Researcher: The starting design is a nanobody against an RND transporter from Roseateles, or possibly one domain of it.

The target sequence is MDHAAHAPAASVPAAPAPWTLGELRKIDAAGGKITLKHEEIAHLDMPPMTMGFRLRSPSLLEGRKVGERVRFRVEMQSGGLVVTALELAP

The nanobody sequence is QVQLQESGGGLVQAGGSLRLSCAASGYTSSIVPTGWYRQAPGKEREFVAAIFRGGRTFYADSVKGRFTISRDNAKNTVYLQMNSLKPEDTAVYYCAALVATDDGDEYWGQGTQVTVSS

This is the structural model for those sequences.
């Protein structure tokens, strides 16, 4: 995404978290959480592992099923680690 | 099964310093981040700082430049060095850990009071 038209004088917007690949291992819709077997999350210096993450919104789960290979974005927010995007992997 | 114990809180004058400690036991090799949160009376709990297993750190804007989080892996202990303390830093400080389990379990300490007098 190129924001060159706004580069002078204006602050550069923070880049969105990079996509990370993983496998959707568990869905806890009531708790608003998922478990991912994920590859390295470089912006958090997190090695590959399987762990649970809170979702920003339950709507991220629409159409998702356990076992799918997914890509996701995760951010450190004031309440901890939060998945902000979740899609089928290309 | 992760247990966290905070220490180092107390009363300090504005401009002073305190160092909080969070000692962890149990499945400590599974901890991904350890963080500090705080809660002032009548307010919601807010994030202060976190350190991830690989050493990456994060800070709330309100504490950047004044607080430093660090880890001593040999002691399974995470520290929060708090410098240039202000009365608005007065709160109960909680240590919290996110453990790499299928459920992403969070564990919390009991809290330690920090009071900054003007």
């Amino acid at each position: 995404m190129d924001h060159a038209a706004h580069a002078p004088a204006a602050s550069v917007p923070a880049a969105p978290a990079p996509w990370t690949l993983g496998e959707l291992r568990k869905i806890d819709a009531a708790g608003g959480k998922i478990t991912l077997k994920h590859e390295e999350i470089a912006h958090l210096d997190m090695p590959p592992m399987t762990m649970g993450f809170r979702l920003r919104s339950p709507s991220l789960l629409e159409g998702r099923k356990v076992g799918e290979r997914v890509r996701f974005r995760v951010e450190m927010q004031s309440g901890g680690l939060v998945v902000t995007a979740l899609e089928l992997a290309p | 099964q992760v247990q966290l114990q905070e220490s180092g809180g107390g009363l300090v004058q504005a401009g002073g310093s305190l160092r909080l400690s969070c000692a962890a036991s149990g499945y400590t090799s599974s901890i991904v981040p350890t963080g500090w949160y705080r809660q002032a009376p009548g307010k919601e709990r807010e994030f202060v700082a976190a350190i991830f297993r690989g050493g990456r750190t994060f800070y709330a804007d309100s504490v950047k430049g004044r607080f430093t989080i660090s880890r001593d892996n040999a002691k399974n202990t995470v520290y929060l060095q708090m410098n240039s303390l202000k009365p608005e830093d007065t709160a109960v400080y909680y240590c919290a850990a996110l453990v790499a389990t299928d459920d992403g379990d969070e564990y919390w300490g009991q809290g330690t009071q920090v009071t900054v007098s003007s």

How does it sit?

Modeller: The prediction gives it no reliable position on the target. All structures and binding effects here are computed, and none is measured in a laboratory. Residues are numbered sequentially along each chain, without an antibody numbering scheme. Each mutant is compared with the template, the best design so far.

Researcher: What do the nanobody mutations F58N in CDR2 and E106T in CDR3 do?

Modeller: Neither original residue has a dependable contact. The mutant comes out behind in the prediction and remains unplaced, so no contact explains why.

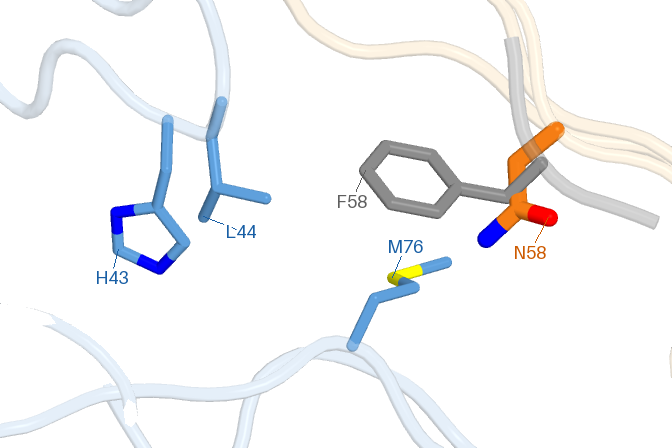
F58N near target H43, L44 and M76, with the old side chain gray, the new one orange and target residues blue. Here and below, any dashes link polar atoms that lie close in one sampled model; the text follows the consensus of the predictions, so the two can differ.

Researcher: How about D103H and G104Y, both in CDR3?

Modeller: These also start without known partners. The calculation disfavors the pair, and the added rings yield no settled pose.

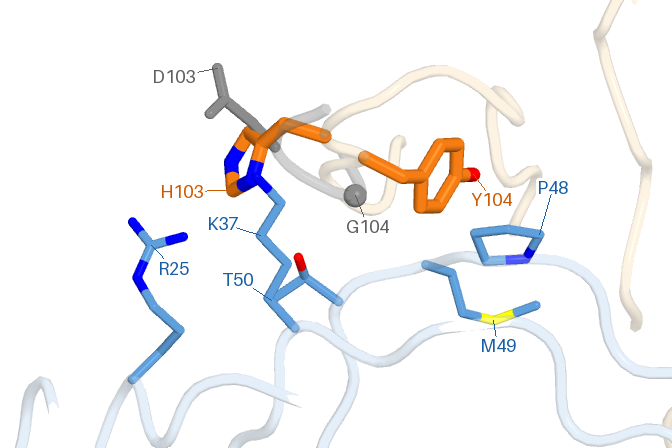
D103H and G104Y near target R25, K37, P48, M49 and T50, with the old binder overlaid on the new pose.

Researcher: And V32S in CDR1 with G104D?

Modeller: Neither old residue can be placed against the target. This more polar mutant comes out behind in the prediction, again without a trustworthy interface.

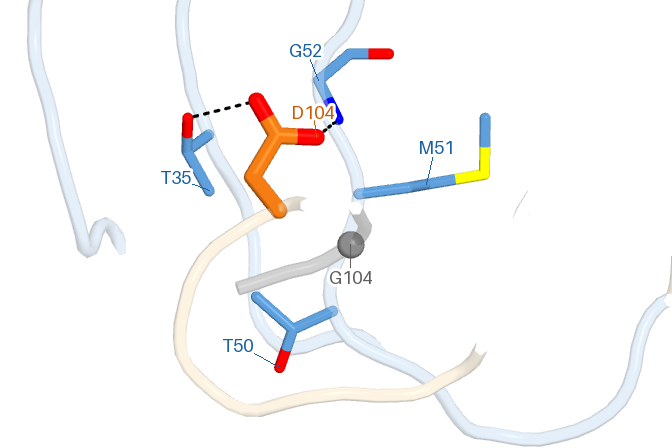
G104D near target T35, T50, M51 and G52, with the old binder overlaid on the new pose.

Researcher: What about F52Y in CDR2 with E106S?

Modeller: F52 and E106 have no established contacts. The mutant is disfavored by the calculation, and its position stays uncertain. The starting design remains the template.

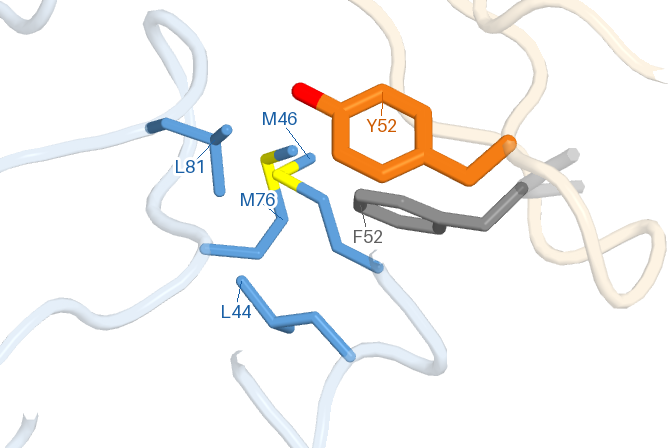
F52Y near target L44, M46, M76 and L81.

Researcher: Suppose we take F52L with D102E in CDR3?

Modeller: The old residues again have no defined partners. This mutant comes out far ahead in the prediction and becomes the template. It has a credible pose: L52 rests on target L44, while E102 makes a backbone hydrogen bond to target T35 and lies against T50. Leucine may fit the hydrophobic surface better than a ring, though the two mutations cannot be separated.

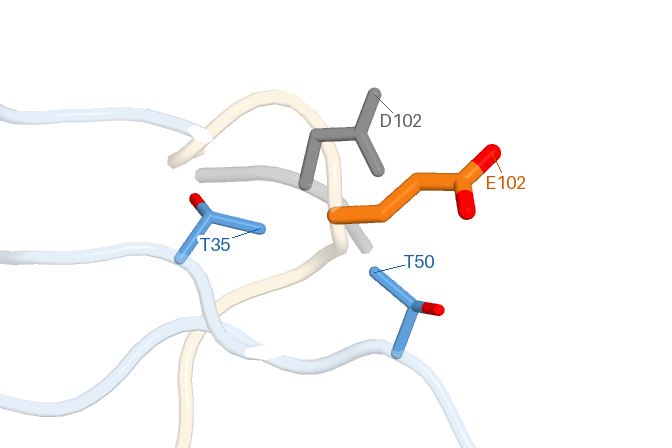
D102E with target T35 and T50.

Researcher: What happens with F58I and L98D?

Modeller: F58 leans on target M76, and L98, in CDR3, on target M76 and L81. The calculation strongly disfavors the mutant, which loses its defined pose. Burying aspartate against hydrophobic side chains is probably costly, and removing the ring may add to that.

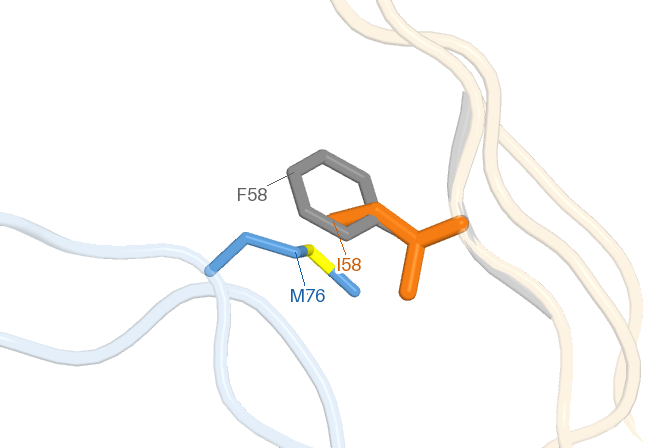
F58I near target M76, with the mutant overlaid on the earlier pose.

Researcher: And P33M in CDR1 with E106Y?

Modeller: P33 touches target M46 and L81, and E106 forms salt bridges with target K33 and R54. The mutant comes out ahead in the prediction, so both mutations are kept. The pose shifts: M33 meets target M76 and L81, Y106 hydrogen-bonds to the L81 backbone, and nanobody V32 gains target M46, M49 and M51. Better hydrophobic packing plausibly outweighs the lost salt bridges and a few other lost contacts.

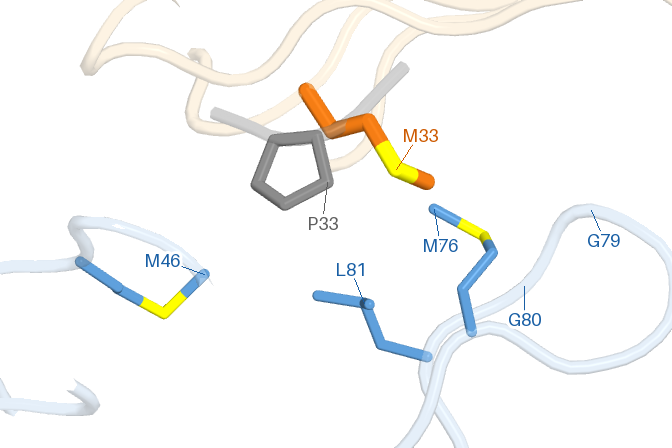
P33M with target M46, M76, G79, G80 and L81.

Researcher: What of R53S in CDR2 with Y106T?

Modeller: Nanobody R53 only grazes target P47 and M49, and Y106 has that hydrogen bond to L81. The calculation favors this mutant, making it the template. Neither new residue holds a steady contact, so the contacts don't explain the gain, but the tyrosine's bond appears dispensable.

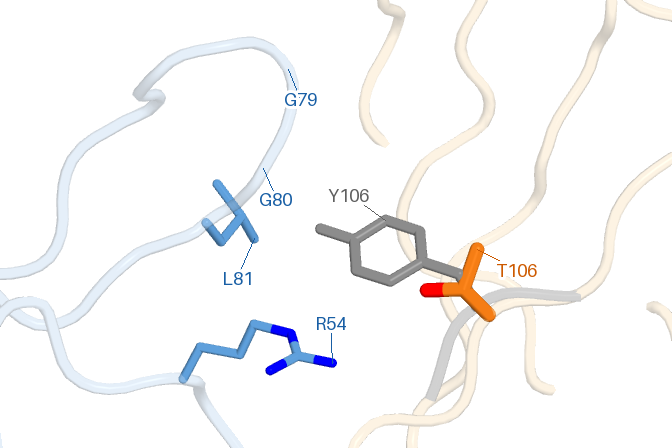
Y106T near target R54, G79, G80 and L81.

Researcher: How does F58L with T101I fare?

Modeller: F58 now lies on target L44 and M76, and T101, in CDR3, pairs backbone to backbone with target G52. In the prediction the mutant comes out far behind, with no dependable pose. Leucine may not replace the ring's broad surface, or isoleucine may disturb the backbone pairing.

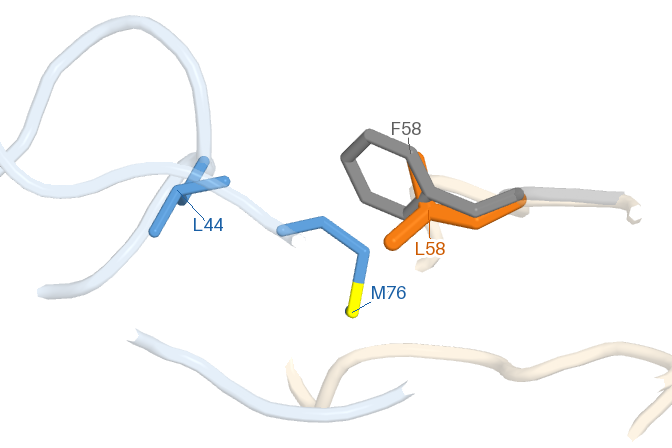
F58L near target L44 and M76, with the mutant overlaid on the earlier pose.

Researcher: And L52P with F58H?

Modeller: Both original residues touch target L44, and F58 also reaches M76. The pair is heavily disfavored by the calculation. P52 contacts target L44 and D45, while H58 keeps L44, hydrogen-bonds to the H43 backbone and leaves M76. Elsewhere, nanobody M33 loses target L81 and framework Y37 loses target G79. Proline may distort CDR2, and histidine may be too polar here.

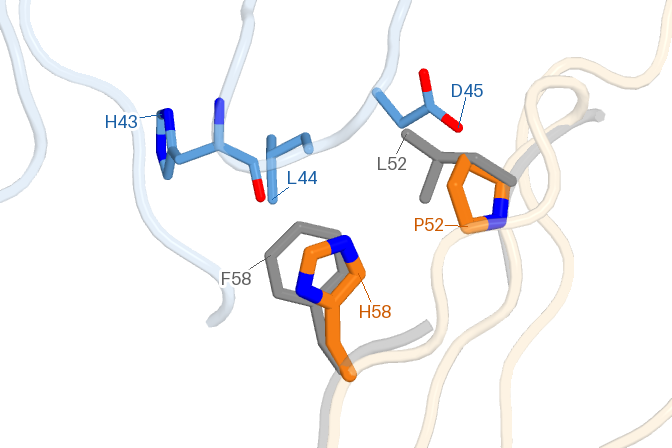
L52P and F58H with target H43, L44 and D45, with the old binder overlaid on the new pose.

Researcher: What about R56E and F58Y, both in CDR2?

Modeller: R56 rests on target H43 and hydrogen-bonds to its backbone, while F58 spans L44 and M76. The mutant comes out behind in the prediction. E56 hardly reaches H43, Y58 retains only M76, and nanobody M33 slips off target L81. A negative charge near target D45 could be unwelcome.

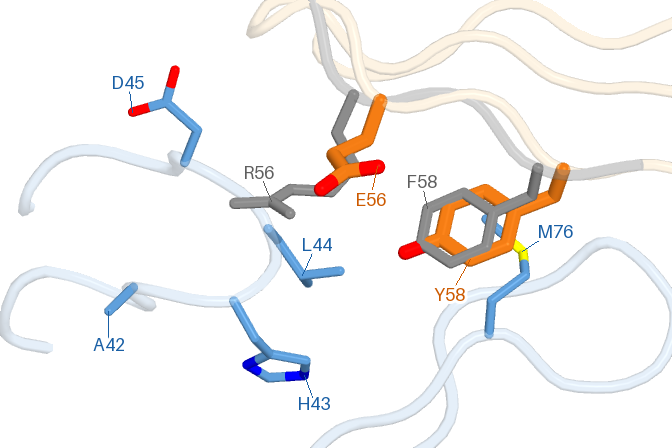
R56E and F58Y with target A42, H43, L44, D45 and M76.

Researcher: What does M33L with E102D do?

Modeller: M33 sits on target M76 and L81. E102 touches target T35 and makes backbone hydrogen bonds with T35 and G52. The calculation disfavors this mutant. Both replacements keep those contacts, and nanobody L52 gains target M76, but Y37 loses its packing on target G79. Branched leucine may fit less comfortably than flexible methionine, though the contacts offer little explanation.

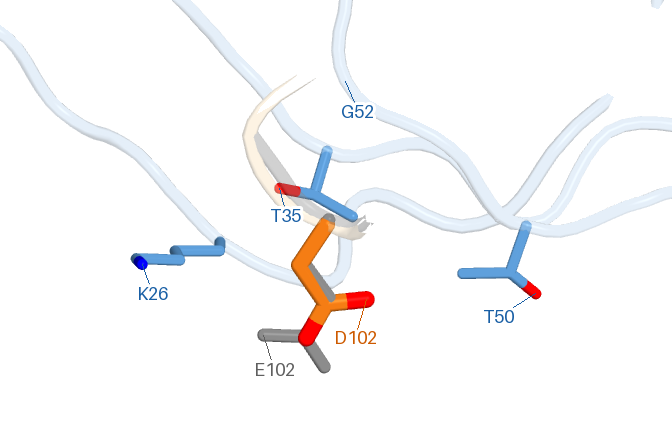
E102D with target K26, T35, T50 and G52.

Researcher: And G54L in CDR2 with F58Y?

Modeller: G54 just brushes target D45, and F58 covers L44 and M76. The mutant comes out about level in the prediction, so the template stays. L54 lies against D45, and Y58 touches M76 alone. The gained and lost contacts may offset each other, or both may matter little.

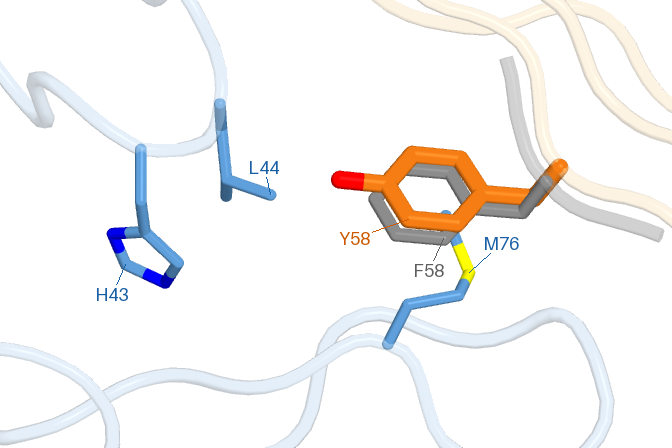
F58Y near target H43, L44 and M76.

Researcher: How about F58H with G104Q?

Modeller: F58 has its two hydrophobic partners, and G104 lightly touches target K33 and G52. This one comes out far behind in the prediction. Q104 meets target M51 and hydrogen-bonds to the G52 backbone, but nanobody D103 loses its salt bridge to target K26 and its backbone bond to K33. H58 keeps only M76, and nanobody M33 loses target L81. Glutamine may displace CDR3, with histidine possibly weakening the packing too.

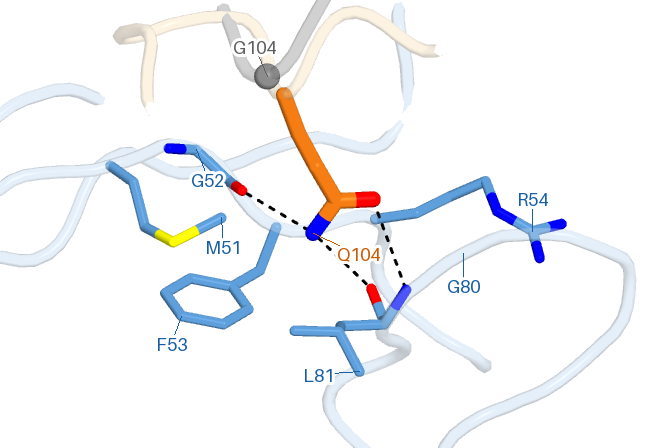
G104Q with target M51, G52, F53, R54, G80 and L81.

Researcher: What happens when R56I is paired with E102D?

Modeller: R56 is bonded to the target H43 backbone, and E102 to target T35 and G52. The calculation favors the mutant, and it becomes the template. I56 moves onto target L44 and D45, while D102, the starting residue restored, keeps the glutamate's contacts. That points to added hydrophobic cover on L44 as the gain, and to M33L as the earlier liability, although neither mutation appears alone.

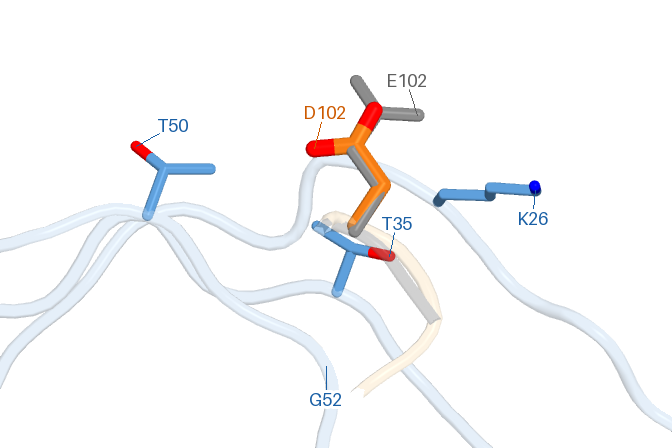
E102D with target K26, T35, T50 and G52.

Researcher: And F58K with D103E?

Modeller: F58 contacts target L44 and M76, and D103 has the salt bridge to target K26 and the backbone bond to K33. The prediction puts the mutant far behind. E103 preserves both interactions, whereas K58 keeps only M76. A charge in place of the ring on this hydrophobic patch is the likelier cause.

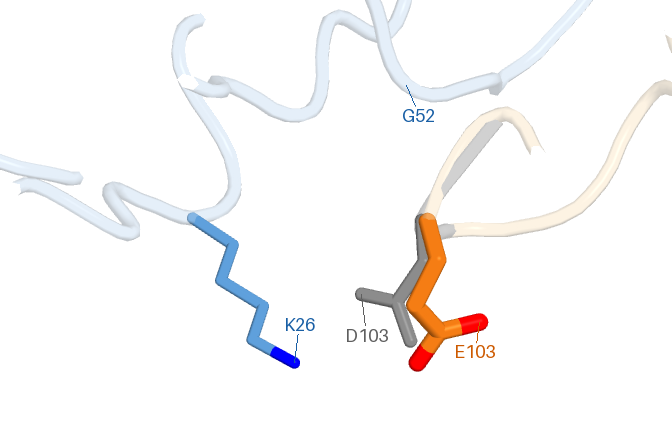
D103E with target K26 and G52.

Researcher: What about G54S with F58Y?

Modeller: G54 has only its faint contact with target D45, and F58 again bridges L44 and M76. The calculation favors neither mutant nor template. S54 touches D45 and hydrogen-bonds to the L44 backbone, and Y58 holds only M76. Tyrosine seems tolerated, at least alongside a change at 54, perhaps because it keeps a large aromatic ring.

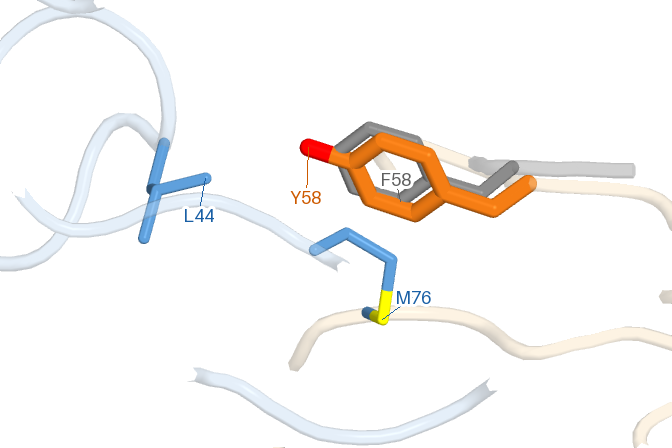
F58Y near target L44 and M76.

Researcher: And M33H with I56R?

Modeller: M33 lies against target M76 and L81, and I56 against L44 and D45. The mutant is strongly disfavored by the calculation. R56 gains a salt bridge to D45 and a hydrogen bond to the H43 backbone, but H33 scarcely reaches its partners. In CDR3, A100 loses target M51 and D102 loses its bond to target G52. The new polar contacts apparently cannot make up for looser packing.

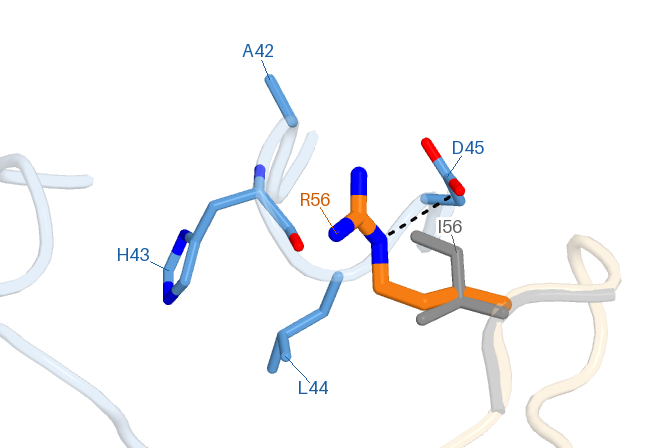
I56R with target A42, H43, L44 and D45.

Researcher: Which design is best overall?

Modeller: The template that acquires R56I. It differs from the start by P33M, F52L, R53S, R56I and E106T, comes out far ahead of it in the prediction, and has a confidently modelled interface.

Its sequence is QVQLQESGGGLVQAGGSLRLSCAASGYTSSIVMTGWYRQAPGKEREFVAAILSGGITFYADSVKGRFTISRDNAKNTVYLQMNSLKPEDTAVYYCAALVATDDGDTYWGQGTQVTVSS

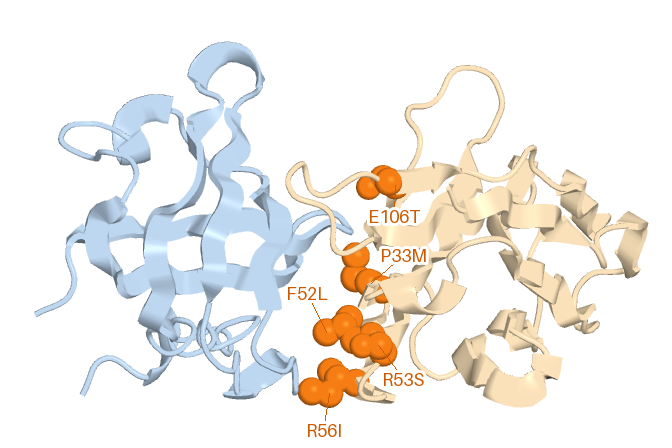
The final complex, with the target pale blue, the nanobody pale orange and side chains that differ from the start as orange spheres.

Researcher: What does this target want from a binder?

Modeller: The predictions favor hydrophobic cover over its methionines and leucines. Nanobody L52, I56 and F58 gather on target L44, with F58 also reaching M76. M33 spans target M76 and L81, V32 covers M49 and M51, L98 meets M51 and L81, and A100 touches M51. Framework Y37 and F47 hold the target loop around G79.

They also favor a CDR3 that bonds through its backbone: T101 and D102 to target G52, D102 to T35, and D103 to K33, with the acidic side chain at 103 paired to target K26.

Because mutations come in pairs, single preferences are inferences. The calculations lean toward aliphatic residues at nanobody 52, 56 and 98, methionine at 33, phenylalanine or perhaps tyrosine at 58, glycine at 104, and small polar residues at 53 and 106. They argue against charges or histidine on the hydrophobic patch, proline at 52, and extra polar contacts that cost existing packing or backbone bonds.